The target is a WGR domain-containing protein.

Target sequence: MSLQSTSHDLYVHTYLGYQASIYVLWGASDESPTGMLVEVGKPGGTPRTLRASRQFSSSTEAILEGKVMAEQYVQNQASRA

Starting antibody Fv, with heavy (H:) and light (L:) chains each numbered sequentially: VH: EVQLVESGGGLVKPGGSLKLSCAASGFTFSDYDMSWVRQTPEKRLEWVAMITDDGDNTYYPDSVKGRFTISRDNAKNTLYLQMSSLRSEDTAMYYCAREESRKGFDYWGQGTLVTVSA VL: DIQMTQSPASQSASLGESVTITCLASQTVLDYLAWYQQKPGKSPQLLIYAADKLADGVPSRFSGSGSGTKFSFKISSLQAEDFVSYYCQQFVSDHFTFGGGTKLEIK

Predicted structure:
Amino acid sequence: MSLQSTSHDLYVHTYLGYQASIYVLWGASDESPTGMLVEVGKPGGTPRTLRASRQFSSSTEAILEGKVMAEQYVQNQASRA
Amino acid sequence: EVQLVESGGGLVKPGGSLKLSCAASGFTFSDYDMSWVRQTPEKRLEWVAMITDDGDNTYYPDSVKGRFTISRDNAKNTLYLQMSSLRSEDTAMYYCAREESRKGFDYWGQGTLVTVSA
Amino acid sequence: DIQMTQSPASQSASLGESVTITCLASQTVLDYLAWYQQKPGKSPQLLIYAADKLADGVPSRFSGSGSGTKFSFKISSLQAEDFVSYYCQQFVSDHFTFGGGTKLEIK
């Protein structure tokens, strides 16, 4: 199955040395996203999964929220160091 | 070794309340999201609550939202489920489960039985 | 919520045979799909995660496949201890859902 045949979009964000892969998820019959999942971590490490399950108005809105979630997670990790 | 031990189940009448506990050992409890999952007499598995590792966020399905409250005490390595307004359909074995990122529920307790009957 | 439709609900088979169990998701779950085994009187145990990866210590006769909305779980060369119940579960959303389960019975 090619990446183009899946019901999701993938966007990669880098922040303070962390990489966040932001997946925008689509329902079978919806014209707008139904969820978003972020995998965030340092390269070579085990990533952390973050999730939001709601209707987004657009993939742009979902990606922006995913970026905010990832950056908040990374800032919290830095404050614990 | 990872251990999760549930307690607090019992027989309760409809409309009643119970508080379940899950004692965790063998791992750094505060690093893991935790859930309660129940199994009905018909053997259906139903997730009923999740709390993030730091306790800041909780999630519930509509079937229990407003009636069940998940909480954790990371200093005591203990997970809780406060159940209120209990109904007969809440009768189930209640399991404490640890979520491992990218793996799902990698460790489960032995369960504690809740029976809601007149 | 994401509905997980698991089939069959029950299956009879003989020792040494192979069986396949299917889960259909109402929307994409990526590869965030797990399979659990449950022996009578015990809690579920993780067998397969990420749709196709074996959990530690799980025999290679167990396998998983699929992505997106359609997933399969196969047991090759059935052993006596395999005649128990199996469940799929999605964990892509923060509202986790399970399939209805499959009870495997010896002929």
């Amino acid at each position: 199955m090619s990446l183009q045949s899946t019901s999701h979009d993938l966007y990669v964000h880098t922040y303070l040395g962390y990489q966040a892969s932001i997946y925008v998820l689509w329902g079978a019959s919806d014209e707008s996203p139904t969820g978003m999942l972020v995998e965030v971590g340092k390269p070579g490490g085990t990533p952390r999964t973050l999730r939001a399950s709601r209707q987004f108005s657009s993939s742009t809105e979902a990606i922006l929220e995913g970026k905010v979630m990832a950056e908040q997670y990374v800032q919290n990790q830095a404050s614990r160091a | 070794e990872v251990q999760l031990v549930e307690s607090g189940g019992g027989l309760v009448k409809p409309g009643g309340s119970l508080k379940l506990s899950c004692a965790a050992s063998g791992f750094t409890f505060s690093d893991y999201d935790m859930s309660w999952v129940r199994q009905t007499p018909e053997k259906r598995l139903e997730w009923v609550a999740m709390i993030t590792d730091d306790g800041d966020n909780t999630y519930y399905p509509d079937s229990v939202k407003g009636r069940f409250t998940i909480s954790r005490d990371n200093a005591k390595n203990t997970l809780y489920l406060q159940m209120s307004s209990l109904r007969s359909e809440d009768t189930a074995m209640y399991y404490c489960a640890r979520e491992e990122s990218r793996k799902g529920f990698d460790y489960w307790g032995q369960g504690t039985l809740v029976t809601v009957s007149a | 919520d994401i509905q997980m439709t698991q089939s069959p609900a029950s299956q009879s088979a003989s020792l040494g045979e192979s069986v396949t169990i299917t889960c259909l998701a109402s929307q994409t779950v990526l590869d965030y799909l797990a399979w659990y085994q449950q022996k009578p009187g015990k809690s579920p145990q993780l067998l397969i995660y990420a749709a196709d990866k074996l959990a530690d210590g799980v025999p290679s006769r167990f396998s998983g496949s699929g992505s997106g909305t359609k997933f399969s779980f196969k047991i090759s060369s059935l052993q006596a201890e395999d005649f128990v119940s199996y469940y799929c579960q999605q964990f892509v959303s923060d509202h986790f859902t399970f399939g209805g389960g499959t009870k495997l019975e010896i002929k």

All structures and binding changes described here are computed predictions, not laboratory measurements.

The first mutant, L:F91S/L:V92A in CDR-L3, increases predicted affinity. Position L:91 hydrogen-bonds to the target's R51 through its backbone, so serine keeps the bond without the ring. L:V92 packs against L37 (unprefixed residues are the target's), whereas alanine only grazes L25, L37 and R51. L:L30 now reaches L37, while L:Q27 loses its packing on G27. Smaller side chains may let the light chain settle differently, though neither mutation can be credited alone. Both are carried forward.

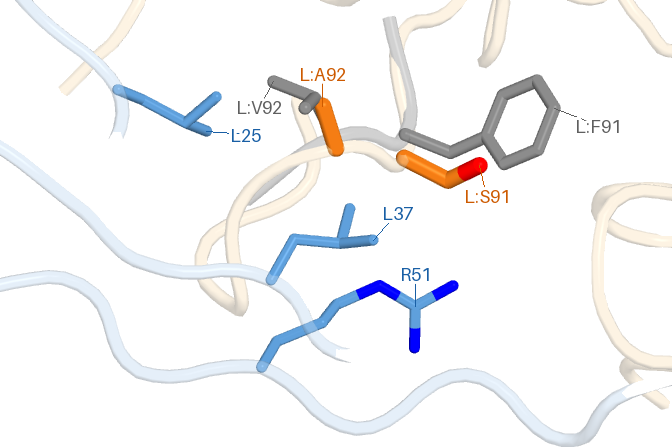
L:F91S/L:V92A beside L25, L37 and R51, with old side chains in gray, new ones in orange and target residues in blue. Dashes in these pictures mark polar contacts in a single prediction; some don't hold up in repeat predictions, and the text doesn't count them.

L:L30Y/L:Y32L/L:S91F/L:D94S, spanning CDR-L1 and CDR-L3, is expected to be a far weaker binder than the best design so far. The model cannot place it with confidence, so only the former contacts can be described. L:L30 lies against H8, Y23, L25 and L37 of the target, L:Y32 packs on L37 and hydrogen-bonds to E39 and T49, and L:D94 hydrogen-bonds to S53. Disturbing so much at once leaves the cause unresolved.

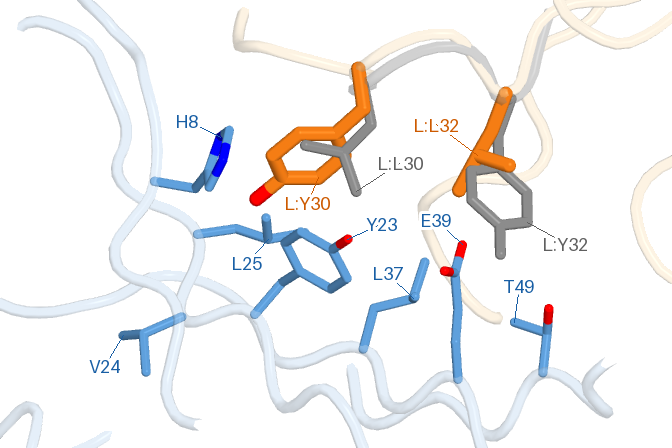
L:L30Y/L:Y32L laid onto the earlier design's pose, near the target's H8, Y23, L25, L37, E39 and T49.

With H:S101T in CDR-H3, predicted affinity is essentially unchanged. Serine packs on R48 and hydrogen-bonds to T49. Threonine, with its extra methyl group, packs on both but loses the hydrogen bonding, and L:Q27 regains G27. The gains and losses may roughly cancel, and serine stays.

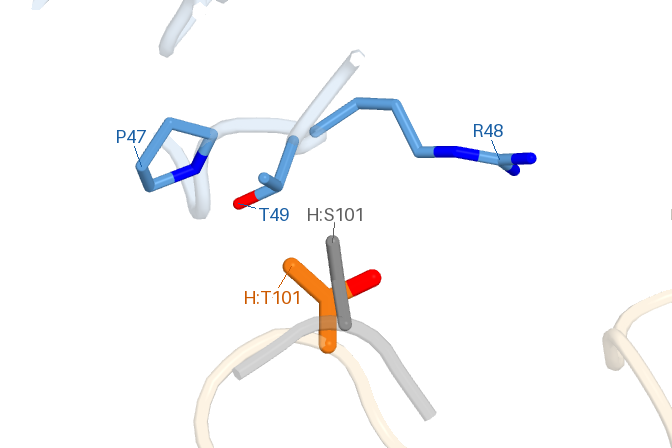
H:S101T with P47, R48 and T49.

H:D53S/L:Y32K/L:S91L/L:D94E underperforms badly in silico. No reliable binding mode emerges. The mutations remove the CDR-H2 carboxylate that pairs with R48, replace the ring of L:Y32 with a flexible cation, and enlarge both CDR-L3 residues. Lysine might in principle pair with E39, but nothing here shows that it does, and the loss cannot be assigned to one position.

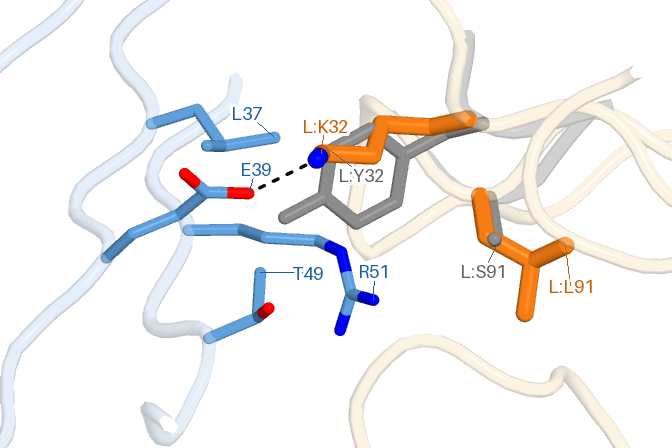
L:Y32K/L:S91L with L37, E39, T49 and R51.

L:S91T lowers predicted affinity. The backbone hydrogen bond to R51 survives, but L:L30 no longer packs on L37. A branch close to the CDR-L3 backbone may shift the neighbouring CDR-L1, which would explain a loss away from the mutated residue.

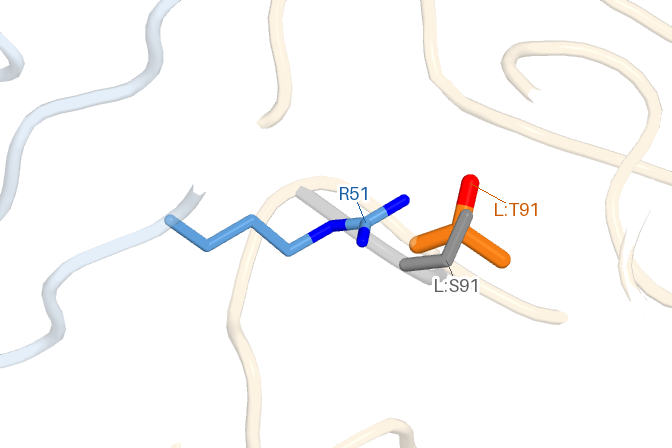
L:S91T next to R51.

The CDR-H3 mutant H:R102L is also expected to be a weaker binder. Arginine forms a salt bridge with E39, while leucine packs on P47 instead. A hydrogen bond from H:S101 to T49 and the contact of L:L30 with L37 also disappear. The new hydrophobic contact apparently cannot make up for leaving the acidic E39 without its positive partner.

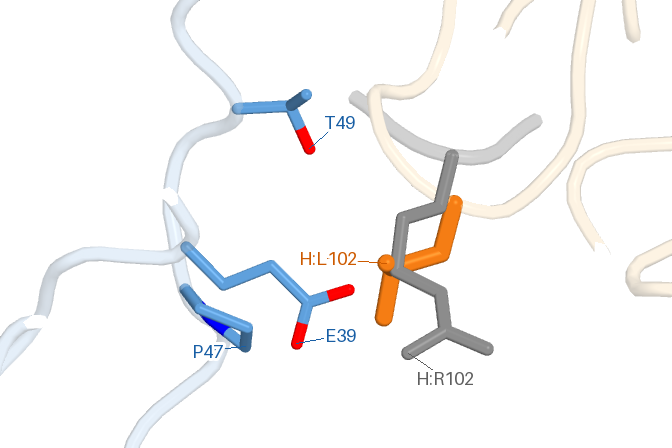
H:R102L among E39, P47 and T49.

For H:D53G/L:F96W, predicted affinity decreases. Glycine in CDR-H2 gives up the salt bridge to R48 and makes no lasting contact. In CDR-L3, tryptophan packs on R51 as phenylalanine does, an arrangement that suits an aromatic ring beside an arginine. The missing bridge is the more visible loss, but the larger ring may also contribute.

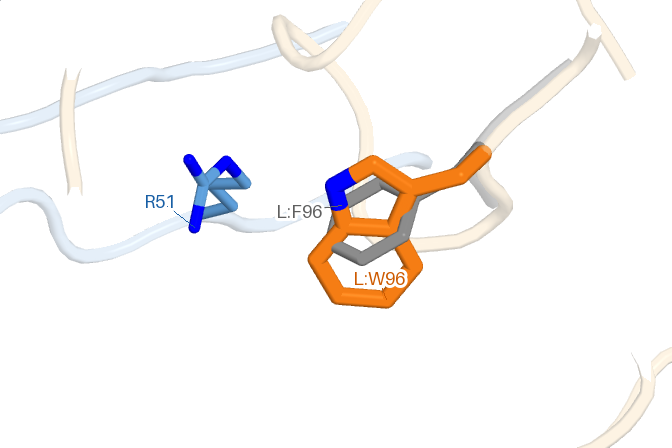
L:F96W beside R51.

H:D53K underperforms the best design so far in silico. Reversing the charge turns the salt bridge with R48 into a close approach between positive groups. This single mutation supports the inference that the position needs an acid to complement the arginine.

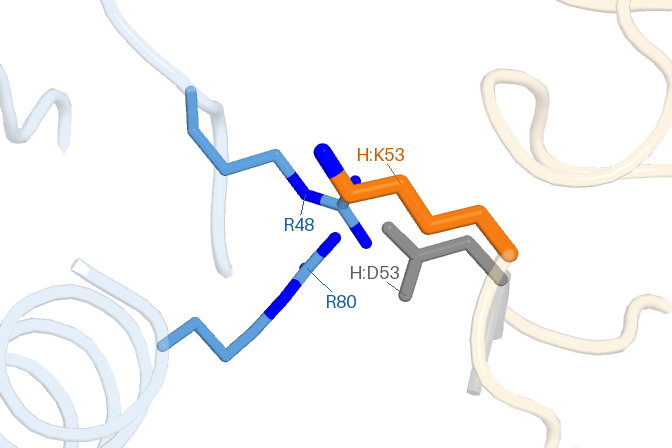
H:D53K with R48 and R80.

H:T52W/L:S91F leaves predicted affinity about where it was. In CDR-H2, H:T52 has no persistent contact, whereas tryptophan reaches R48, L50 and Y73. The restored phenylalanine keeps the backbone bond to R51, but H:S101 loses its hydrogen bonding to T49. Added packing therefore brings no net benefit, although one mutation could be masking the other. Neither is kept.

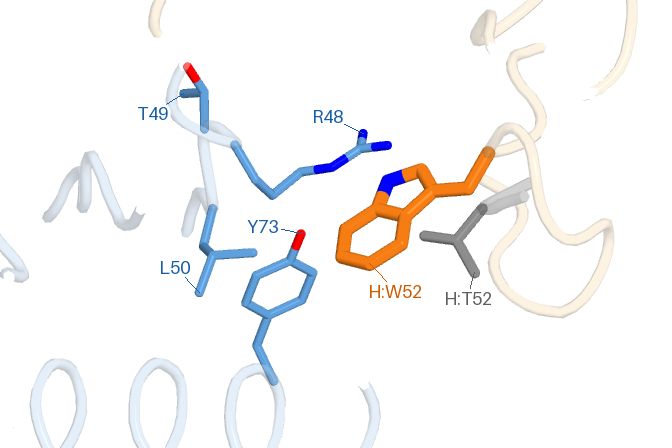
H:T52W with R48, T49, L50 and Y73.

Predicted affinity falls sharply with L:Y32H/L:S91N. Histidine still packs on L37 and hydrogen-bonds to E39, but it loses tyrosine's packing on E39 and all contact with T49. Asparagine retains the backbone bond to R51, and L:L30 slips off L37. The shorter ring probably cannot span the same strand surface, though the change at L:91 may share responsibility.

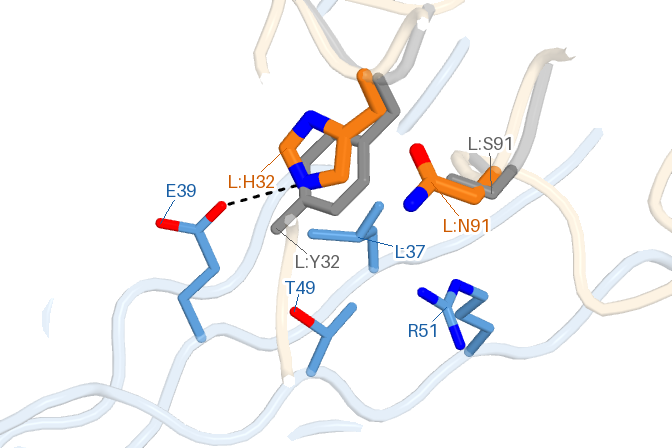
L:Y32H/L:S91N with L37, E39, T49 and R51.

H:T52L outperforms the best design so far in silico. Where threonine makes no steady contact, leucine just brushes R48. It might shelter the nearby salt bridges or help shape CDR-H2, but so light a touch does not explain the gain. The mutation joins L:F91S/L:V92A.

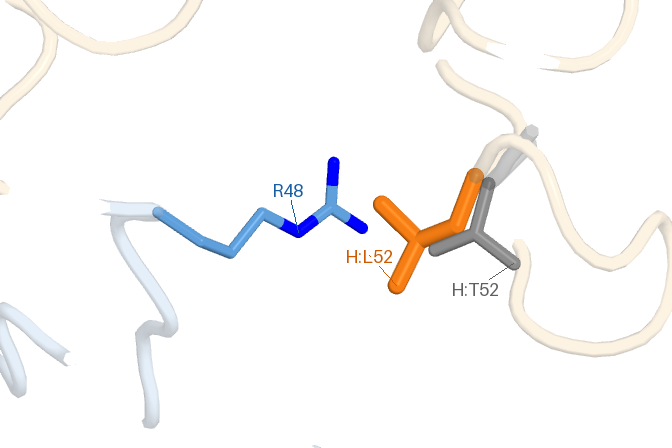
H:T52L beside R48.

H:L52S/H:F105Y/L:Y32L/L:A92V is expected to be a much weaker binder. Serine grazes R48 as leucine does, and position H:105 in CDR-H3 has no steady contact with either ring. The clearest change is at L:32, where leucine loses the hydrogen bonds to E39 and T49 and hardly reaches L37. Valine again packs on L37 while L:L30 leaves it. H:R102 adds packing on E39, but H:D53 loses a salt bridge it had been making with R80. Removing the tyrosine is a plausible main cause, though it is not isolated.

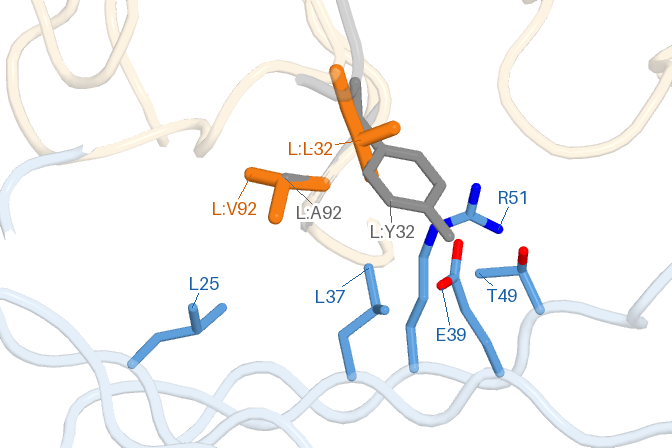
L:Y32L/L:A92V with L25, L37, E39, T49 and R51.

L:Y32M/L:S93N brings a large decrease in predicted affinity. The position of the antibody becomes uncertain, so new contacts cannot be read. L:S93 in CDR-L3 only skims R51 and S53, whereas L:Y32 is closely engaged. Methionine offers hydrophobic bulk but no hydroxyl for E39 and T49, which makes it the likelier source of the loss.

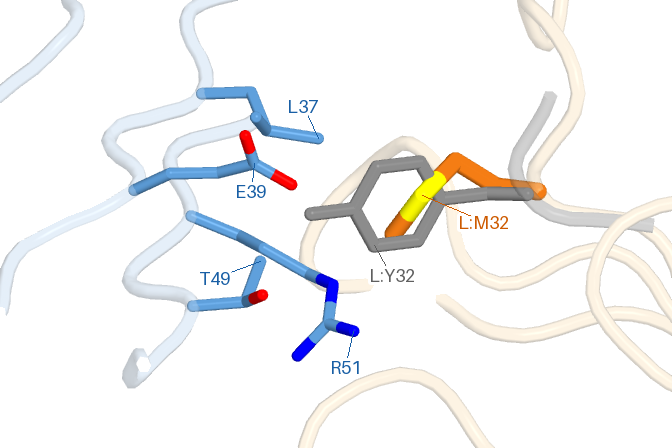
L:Y32M with L37, E39, T49 and R51.

L:D94I underperforms in silico. Isoleucine preserves the packing on R51 and S53 and the bond from its own backbone to S53, but its side chain cannot hydrogen-bond as aspartate's does. L:S93 picks up a hydrogen bond to S53, apparently too little to compensate in this version of CDR-L3.

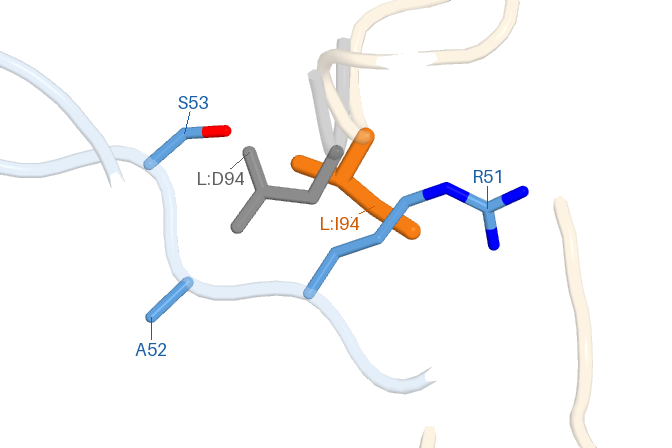
L:D94I alongside R51, A52 and S53.

With H:D56S/H:R102K/L:D94I/L:H95P, predicted affinity increases. Lysine maintains the salt bridge to E39, and L:I94 packs on R51 and keeps its backbone bond to S53. Neither H:56 in CDR-H2 nor L:95 in CDR-L3 holds a target contact before or after. L:Q27 gains packing on T34, while L:D31 comes near the like-charged E39. Since L:D94I is unfavorable alone, its context evidently matters. The adjacent proline may stiffen the loop in a useful shape, but the contacts do not identify the cause. All four mutations are carried forward.

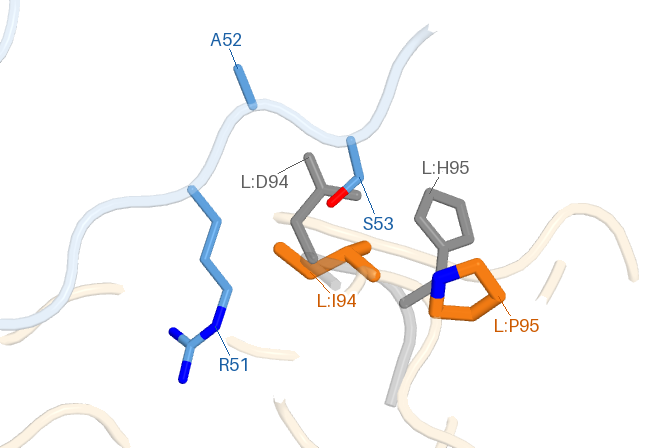
L:D94I/L:H95P alongside R51, A52 and S53.

L:A92F is expected to be a far weaker binder than the best design so far. Alanine sits lightly against L37, R51 and S53, while phenylalanine packs on L25 and L37, and H:Y59 gains a hydrogen bond to the R51 backbone. However, L:Q27 loses its hold on T34 and L:T28 leaves L25. The ring seems to claim this hydrophobic patch at the expense of CDR-L1, much as valine at L:92 coincides with L:L30 missing L37.

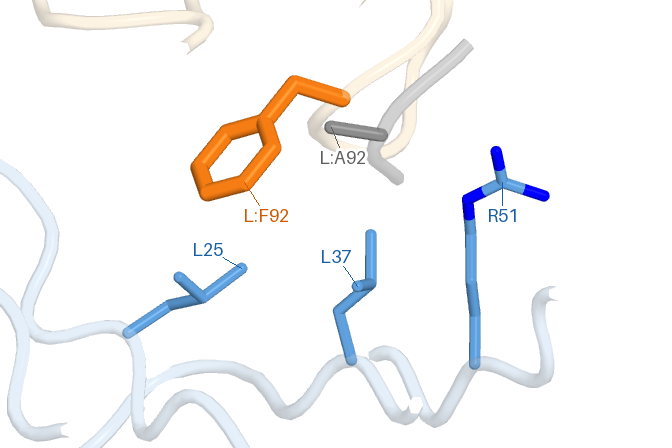
L:A92F with L25, L37 and R51.

The best design overall carries H:T52L/H:D56S/H:R102K and L:F91S/L:V92A/L:D94I/L:H95P. It has a confidently modelled interface and far outperforms the starting antibody in silico.

Final sequence: VH: EVQLVESGGGLVKPGGSLKLSCAASGFTFSDYDMSWVRQTPEKRLEWVAMILDDGSNTYYPDSVKGRFTISRDNAKNTLYLQMSSLRSEDTAMYYCAREESKKGFDYWGQGTLVTVSA VL: DIQMTQSPASQSASLGESVTITCLASQTVLDYLAWYQQKPGKSPQLLIYAADKLADGVPSRFSGSGSGTKFSFKISSLQAEDFVSYYCQQSASIPFTFGGGTKLEIK

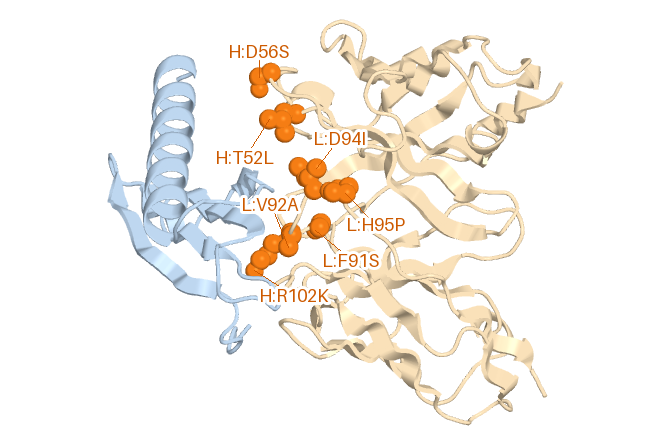
The whole final complex, with the target in pale blue, the binder in pale orange and side chains that differ from the start as orange spheres.

The predictions favor a binder that matches the charges on the target's strands. Acidic H:D33 and H:D53 meet R48, H:E99 meets R51, and a lysine or arginine at H:102 meets E39. Mutants that remove the charge at H:53 or H:102, or reverse it at H:53, have lower predicted affinity.

In CDR-L1, they favor tyrosine at L:32, which combines packing on L37 with hydrogen bonds to E39 and T49. Every mutant replacing it is predicted to be much weaker, though each carries other mutations too. L:L30 covers the largely hydrophobic patch around Y23, L25 and L37, flanked by L:T28 on L25 and L:Q27 on T34.

In CDR-L3, the preferred pair is a small serine at L:91 and alanine at L:92, with backbone bonds from L:91 and L:94 holding R51 and S53, and the ring of L:F96 against R51. Isoleucine at L:94 is favored only together with its accompanying mutations, and leucine is preferred to threonine at H:52 for reasons that remain unclear. The predictions argue against threonine at L:91 and a bulky ring at L:92, and more generally against gaining packing at the cost of existing salt bridges or CDR-L1 contacts.